The target is a C2 domain-containing protein from Brassicales, possibly just one domain of it.

Target sequence: MEDLVGLLRIRVKRGMNLVSRDSQSSDPFVVVTMGSQTLKTHRVENNCNPEWNDELTLAFNDHNQPVILEVYDKDTFTSHDKMGDAEIDIRPFLEIQAMGLQDLPDGTEVKRVKPSTDNCLAQESRIAFSNGKIVQDMVLKLRNVESGDVEIQIEWISVP

Starting nanobody, numbered sequentially along the chain: QVQLVESGGGSVQAGGSLRLSCAASGSTLSSYAVGWFRQAPGKEREGVAALLASFGITYYANSVKGRFTVSLDNAKNTVYLQMNSLKPEDTALYYCAATDILKGINLHPEHFDYWGQGTQVTVSA

The predicted pose of the binder on its target:
Amino acid sequence: MEDLVGLLRIRVKRGMNLVSRDSQSSDPFVVVTMGSQTLKTHRVENNCNPEWNDELTLAFNDHNQPVILEVYDKDTFTSHDKMGDAEIDIRPFLEIQAMGLQDLPDGTEVKRVKPSTDNCLAQESRIAFSNGKIVQDMVLKLRNVESGDVEIQIEWISVP
Amino acid sequence: QVQLVESGGGSVQAGGSLRLSCAASGSTLSSYAVGWFRQAPGKEREGVAALLASFGITYYANSVKGRFTVSLDNAKNTVYLQMNSLKPEDTALYYCAATDILKGINLHPEHFDYWGQGTQVTVSA
Repeated sequence: MEDLVGLLRIRVKRGMNLVSRDSQSSDPFVVVTMGSQTLKTHRVENNCNPEWNDELTLAFNDHNQPVILEVYDKDTFTSHDKMGDAEIDIRPFLEIQAMGLQDLPDGTEVKRVKPSTDNCLAQESRIAFSNGKIVQDMVLKLRNVESGDVEIQIEWISVP
Repeated sequence: QVQLVESGGGSVQAGGSLRLSCAASGSTLSSYAVGWFRQAPGKEREGVAALLASFGITYYANSVKGRFTVSLDNAKNTVYLQMNSLKPEDTALYYCAATDILKGINLHPEHFDYWGQGTQVTVSA
């Protein structure tokens, strides 16, 4: 088997103010890709503010490939079923994870990552200690669309 | 190449418990994500729980959190689903499924490559 470096768990919490496509209703779902890995949430019918609360877990095997989030409307037959996309910039998170922090109180903030031209953050993103590990909360501003944000949380799962 | 066989289904009164087994052959489960899925008549197959076999990492659908527990017995190459506090809405055909952990993990039936034949669970009021 390939050498597994670790796992990145992505909780895809919700979408906010997602666009509607041709039918005036959207049945949105999220697709996360990294290399050949493709993971998707369930769809939420007729809702532009869906609450998915799905956990998607990416397997890392020592390749630095971008993590891409895309939102689709299941209810269309057109080539324009996308409702936006974003790159999930995990570099600040992995840098903090590599520090090996332990035994901090729950809620201890380790870093804030500001929105920039180099990321898809809609607002400041907090990396914090929670239940023996670091997590990062992100609100992603979707690209290639007039509106929409997606809220996620990421965490690293170490493997032996 | 992995082959999966479920067992342990049956009938039980609401509030009761059952333990399902998923015995694997042909390969060890160490490199697999193993999932439990269920399908009630007239409904789509839905994810119930998953386990990354070598790591003890688990996932649960919201409808079963706190009631169901998935676990692994490495020596027997078998994954279990312990179902407690059963409700009539848990009545379904339960499937065990597996996929290579390097494909990533989610609770979506289309993500899993290998499937068992299913075991029936019936919960009466």

Every structure and binding outcome here comes from prediction, and none has been measured.

## I101->F and L102->I

What do I101->F and L102->I do in the binder's CDR3? Together they are computed to be strongly unfavorable. Originally both residues graze target A59, and L102 also brushes target E2, L4 and Q37. The variant cannot be placed reliably. Added bulk or altered branching may fit poorly, and the starting design remains the running best.

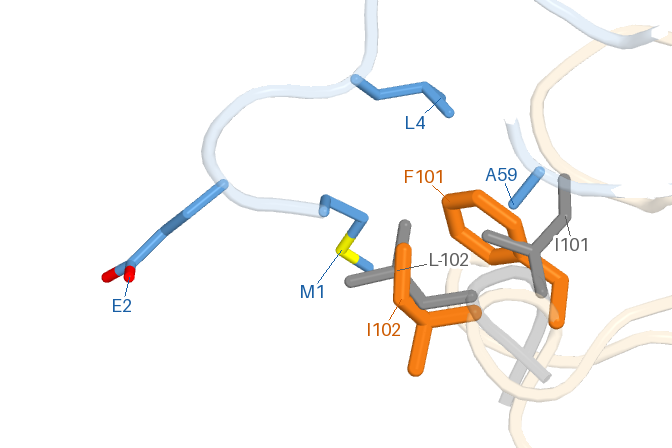
I101->F and L102->I with target M1, E2, L4 and A59, showing old side chains in gray, new ones in orange and target residues in blue. Here and below, any dashes link polar atoms that lie close in one sampled model; the text counts only contacts that most of the models share.

## S31->A

Does S31->A in CDR1 matter? It is computed to be neutral and is not kept. Neither serine nor alanine makes lasting contact with the target, which probably leaves the hydroxyl dispensable.

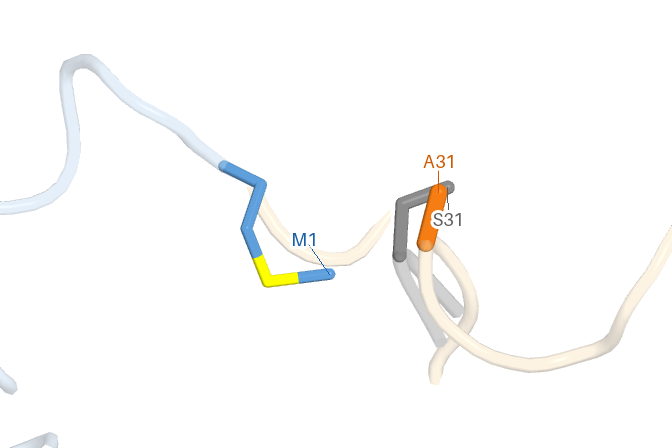
S31->A, shown with target M1.

## K103->E

What about reversing a CDR3 charge with K103->E? The computed effect is neutral, so lysine stays. Both side chains only skim target Q37 and L39, uncharged neighbors that offer no salt bridge to either.

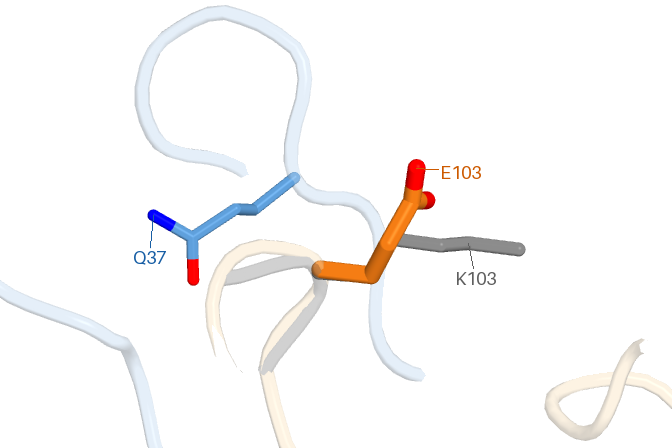
K103->E beside target Q37.

## D100->S and E110->D

How does CDR3 respond to D100->S with E110->D? The pair is computed to be favorable and joins the running best. Position 100 has no stable target contact before or after, while position 110 keeps its salt bridge to target K40. The shorter aspartate may hold that bridge with less flexibility, or removing the charge at 100 may help the loop; their contributions cannot be separated.

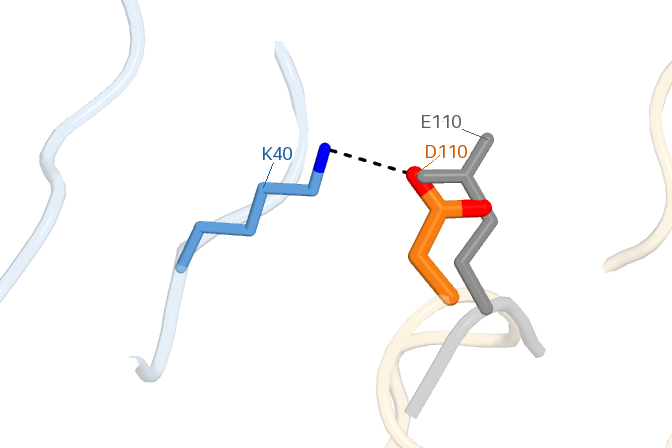
E110->D beside target K40.

## F55->I and I101->S

What follows from F55->I in CDR2 and I101->S in CDR3? This variant is computed to be unfavorable and is dropped. Binder F55 lies against target M1, L4, V159 and P160, whereas isoleucine retains only P160. Position 101 loses a faint contact with target M1 but still grazes A59. The ring's reach across a nonpolar patch seems the likelier loss, though both mutations may contribute.

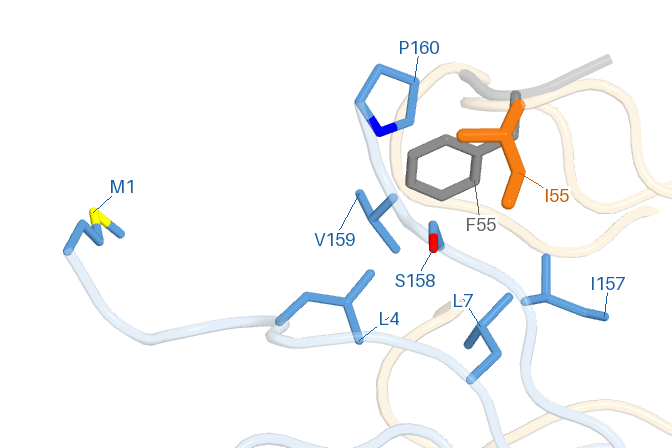
F55->I with target M1, L4, V159, P160 and their neighbors.

## I101->P

And I101->P on its own? Proline is computed to be neutral, and the running best keeps isoleucine. As with serine, the light touch on target M1 goes and that on A59 remains. This supports the suspicion that F55->I causes the preceding setback.

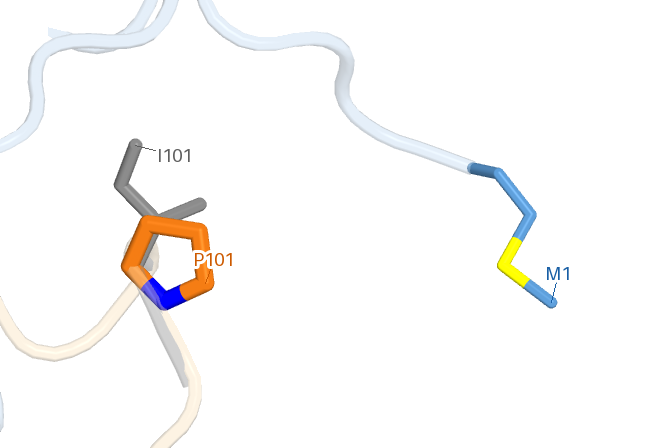
I101->P, shown with target M1.

## N106->A

What happens when N106->A shortens a CDR3 side chain? The mutation is computed to be favorable and is carried forward. Asparagine rests against target L39 and L56 and hydrogen-bonds to the K40 backbone. Alanine keeps only L39, and the hydrogen bond from the binder's G104 backbone to target Q37 also disappears. These losses do not explain the gain, although a methyl group may be easier to bury beside leucine than a polar amide.

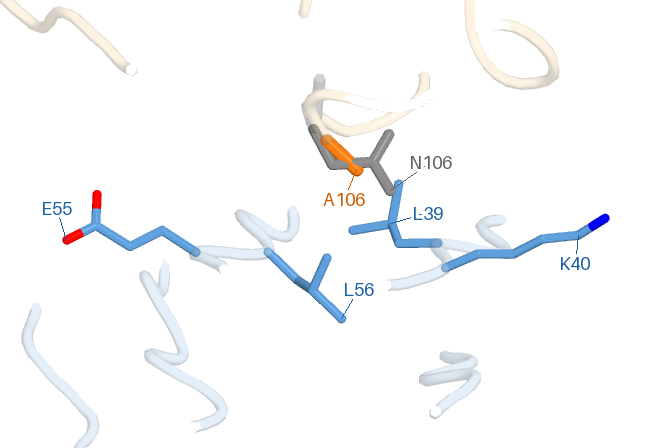
N106->A with target L39, K40, E55 and L56.

## F55->Y and I105->L

How do F55->Y in CDR2 and I105->L in CDR3 fare? They are computed to be strongly unfavorable, and neither is adopted here. In the running best, F55 nestles among target L4, L7, I157, V159 and P160, while I105 leans on target T57 and shares a backbone hydrogen bond with it. The variant has no dependable binding arrangement. Tyrosine's hydroxyl may suit that nonpolar patch poorly, but the pair does not isolate it.

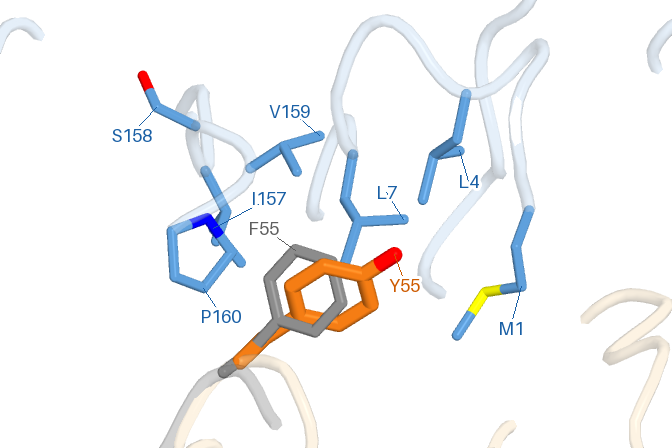
F55->Y, overlaid on the earlier design's pose, with target residues including L4, L7, I157, V159 and P160.

## H108->F and H111->T

What if H108->F and H111->T replace the CDR3 histidines? The result is computed to be unfavorable, so both histidines stay. Either ring at 108 sits against target K40. At 111, histidine's close contact with target L39 gives way to glancing contacts with T38 and L39. Threonine may be too short, though losing polarity at 108 could also matter.

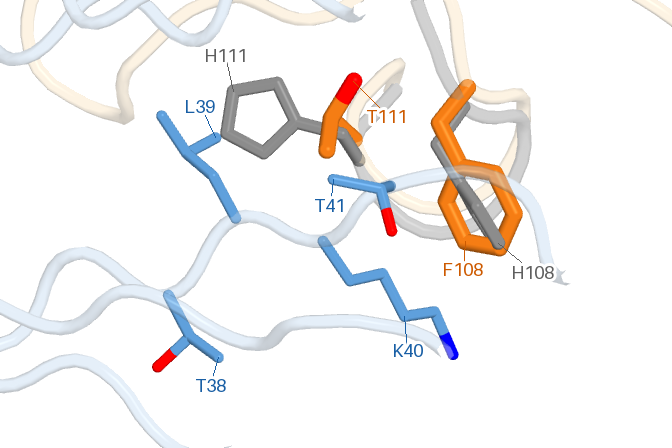
H108->F and H111->T with target T38, L39, K40 and T41.

## G104->L

What does adding a side chain through G104->L do in CDR3? It is computed to be strongly unfavorable, and glycine is retained. G104 lightly touches target Q37, L39, T57 and A59; with leucine, the binder's placement becomes uncertain. There may be no room against these strands, or the loop may need a backbone shape that glycine adopts most easily.

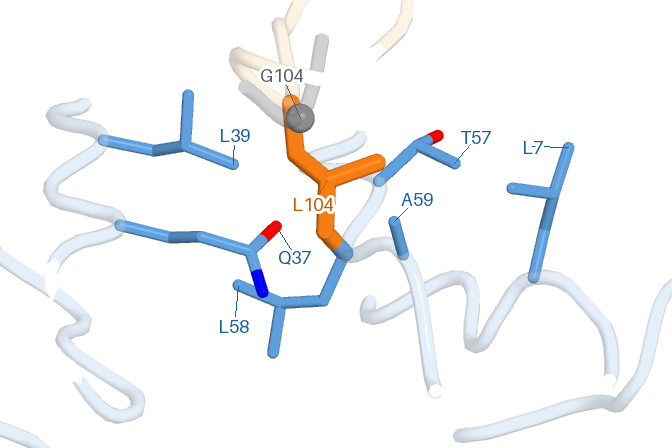
G104->L with target L7, Q37, L39, T57, L58 and A59.

## L52->M and I105->L

What comes of pairing L52->M in CDR2 with I105->L? This combination is computed to be favorable and becomes the running best. Methionine settles against target L7, which L52 only grazes, perhaps because its flexible chain reaches farther. Binder L105 keeps the backbone hydrogen bond to target T57 but loses isoleucine's packing there. Meanwhile, binder Y59 trades its hydrogen bond to T57 for bonds to target D54 and the E55 backbone.

Neither mutation earns the credit alone. Since leucine is tolerated at 105 here, F55->Y looks the likelier culprit in their earlier pairing.

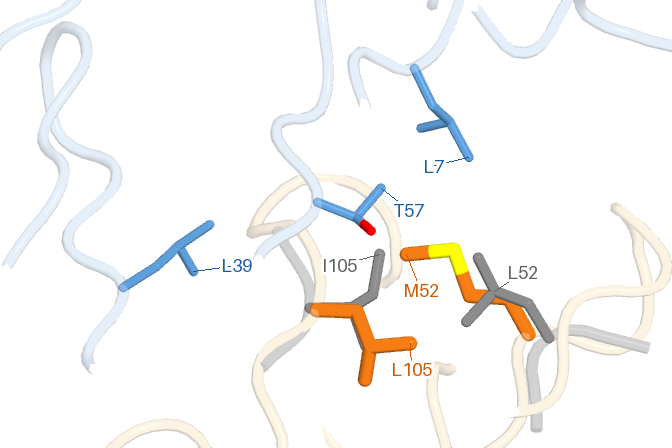
L52->M and I105->L with target L7, L39 and T57.

## I57->L

Does I57->L in CDR2 make a difference? The swap is computed to be neutral and is left behind. Both residues meet target I157, and leucine also rests on T57. Either nonpolar shape seems adequate, with no predicted benefit from the added contact.

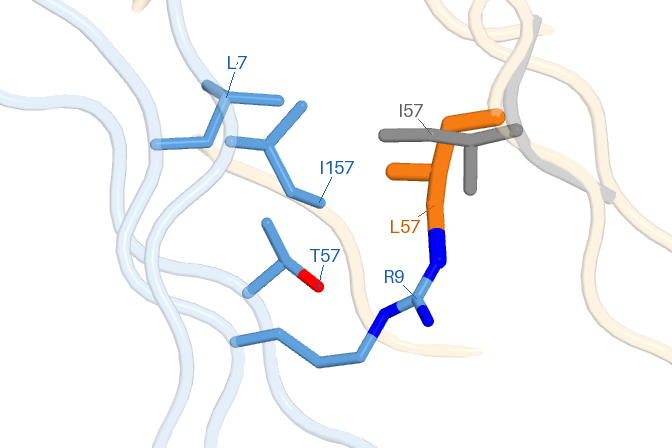
I57->L with target L7, R9, T57 and I157.

## Y59->A and G104->R

Where do Y59->A in CDR2 and G104->R in CDR3 lead? The variant is computed to be strongly unfavorable and is discarded, with no trustworthy placement on the target. Alanine cannot reproduce tyrosine's packing and hydrogen bonds at target D54 and E55. Arginine adds bulk where glycine skims the target's strands and leucine already fares badly. Either change might suffice.

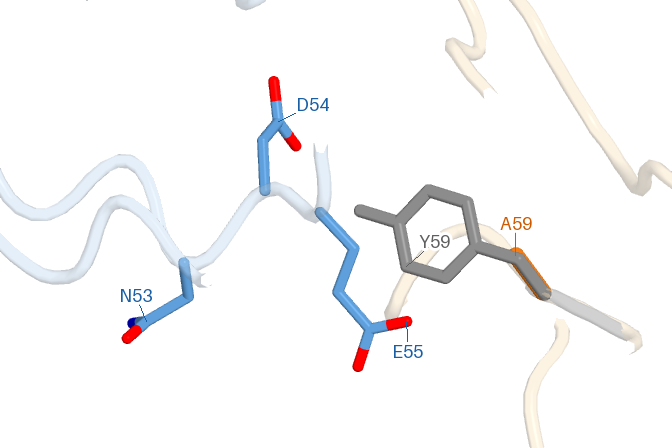
Y59->A, overlaid on the earlier design's pose, with target N53, D54 and E55.

## S54->Y and F55->S

What if S54->Y and F55->S shift CDR2's aromatic ring by one position? The shift is computed to be strongly unfavorable and is not kept. Beforehand, binder S54 just reaches target P160, while F55 covers L4, L7, V159 and P160. Afterward, no clear binding mode emerges. Serine probably leaves that patch uncovered, and the neighboring tyrosine may fail to compensate or get in the way.

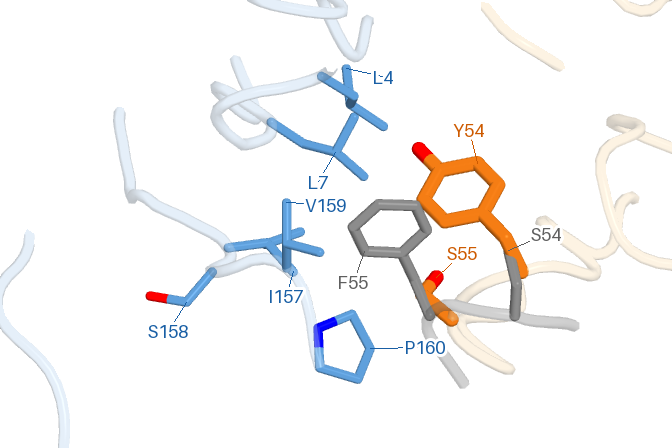
S54->Y and F55->S, overlaid on the earlier design's pose, with target L4, L7 and I157 through P160.

## F55->Y and H108->K

How does F55->Y behave alongside H108->K? These mutations are computed to be strongly unfavorable, leaving the running best unchanged. Binder F55 ordinarily occupies the target's nonpolar patch and H108 lies against target K40, but the variant's contacts cannot be assigned with confidence. The added hydroxyl is again suspect, and the new lysine may also repel K40.

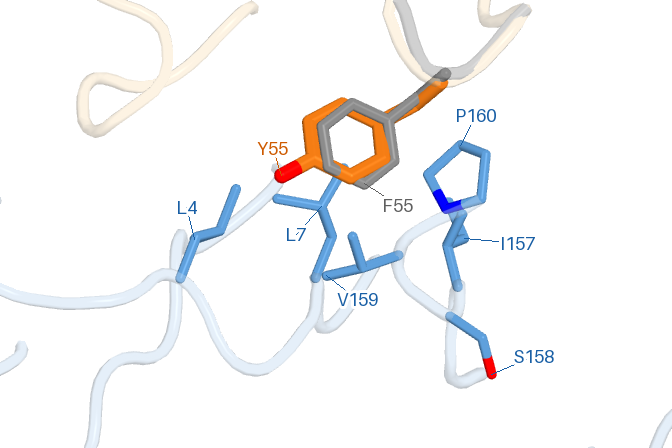
F55->Y, superimposed on the earlier design's pose, with target L4, L7 and I157 through P160.

## Y59->Q and H108->K

And if H108->K accompanies Y59->Q? This pair too is computed to be strongly unfavorable and is set aside, without a reliable model of the complex. Glutamine can form hydrogen bonds but lacks the ring that tyrosine lays against target D54 and E55. Lysine again brings positive charge toward target K40, so the cause remains ambiguous.

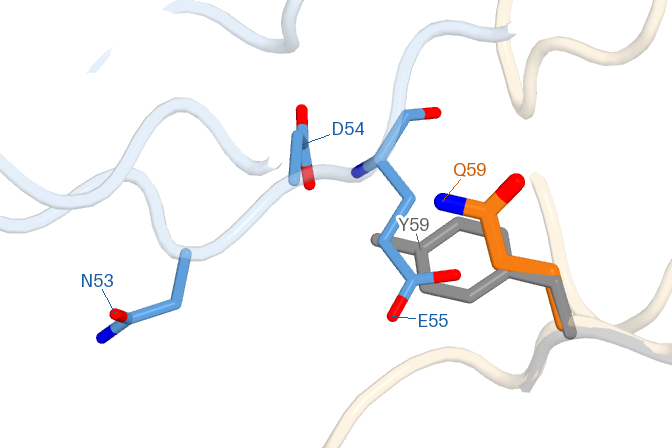
Y59->Q, overlaid on the earlier design's pose, with target N53, D54 and E55.

## Y59->K and I101->W

What is the effect of Y59->K with I101->W? It is computed to be strongly unfavorable, and neither mutation is retained. The binder's position is left unresolved. Lysine might complement target D54 in charge, yet probably cannot replace tyrosine's fit against D54 and E55. Tryptophan may also crowd a spot where I101 only brushes target L4 and A59.

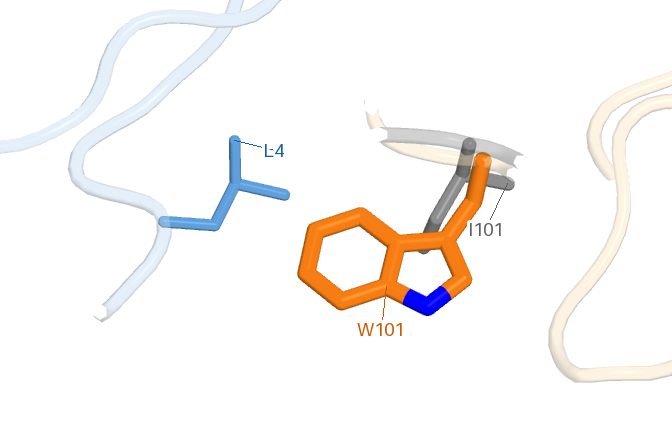
I101->W, overlaid on the earlier design's pose, with target L4.

## The resulting design

The best design overall carries L52->M, D100->S, I105->L, N106->A and E110->D, which together are computed to be strongly favorable relative to the start.

Final sequence: QVQLVESGGGSVQAGGSLRLSCAASGSTLSSYAVGWFRQAPGKEREGVAALMASFGITYYANSVKGRFTVSLDNAKNTVYLQMNSLKPEDTALYYCAATSILKGLALHPDHFDYWGQGTQVTVSA

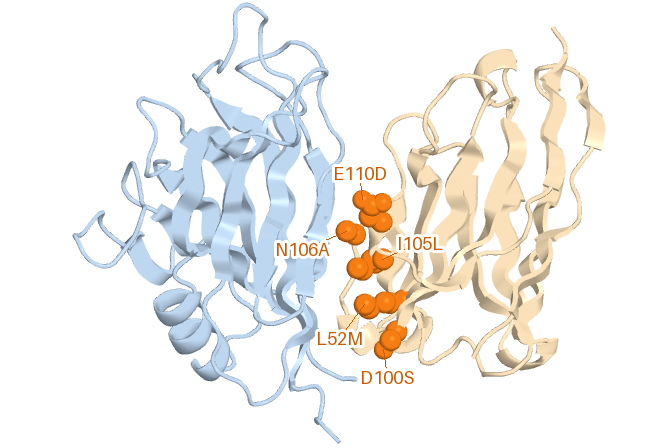
The whole final complex, with the target in pale blue, the binder in pale orange and side chains that differ from the start as orange spheres.

## What this target wants

In CDR2, the predictions favor nonpolar side chains facing the target's two chain ends: F55 against L4, L7, V159 and P160, M52 against L7, and isoleucine or leucine at 57 against I157. Binder Y59 supplies both a ring and hydrogen bonds at target D54 and E55.

In CDR3, they favor glycine at 104, a backbone hydrogen bond from 105 to target T57, and a small alanine at 106 that joins binder H111 against target L39. Binder L102 meets target L4, while H108 and the acidic D110 engage target K40. Framework E44 adds a modelled salt bridge to target R43, though no variant tests it.

The predictions argue most directly against bulk at binder position 104. Paired mutations also suggest avoiding replacements for F55 or Y59, large aromatics at 101, lysine at 108 and a shorter side chain at 111, although none of these is tested alone.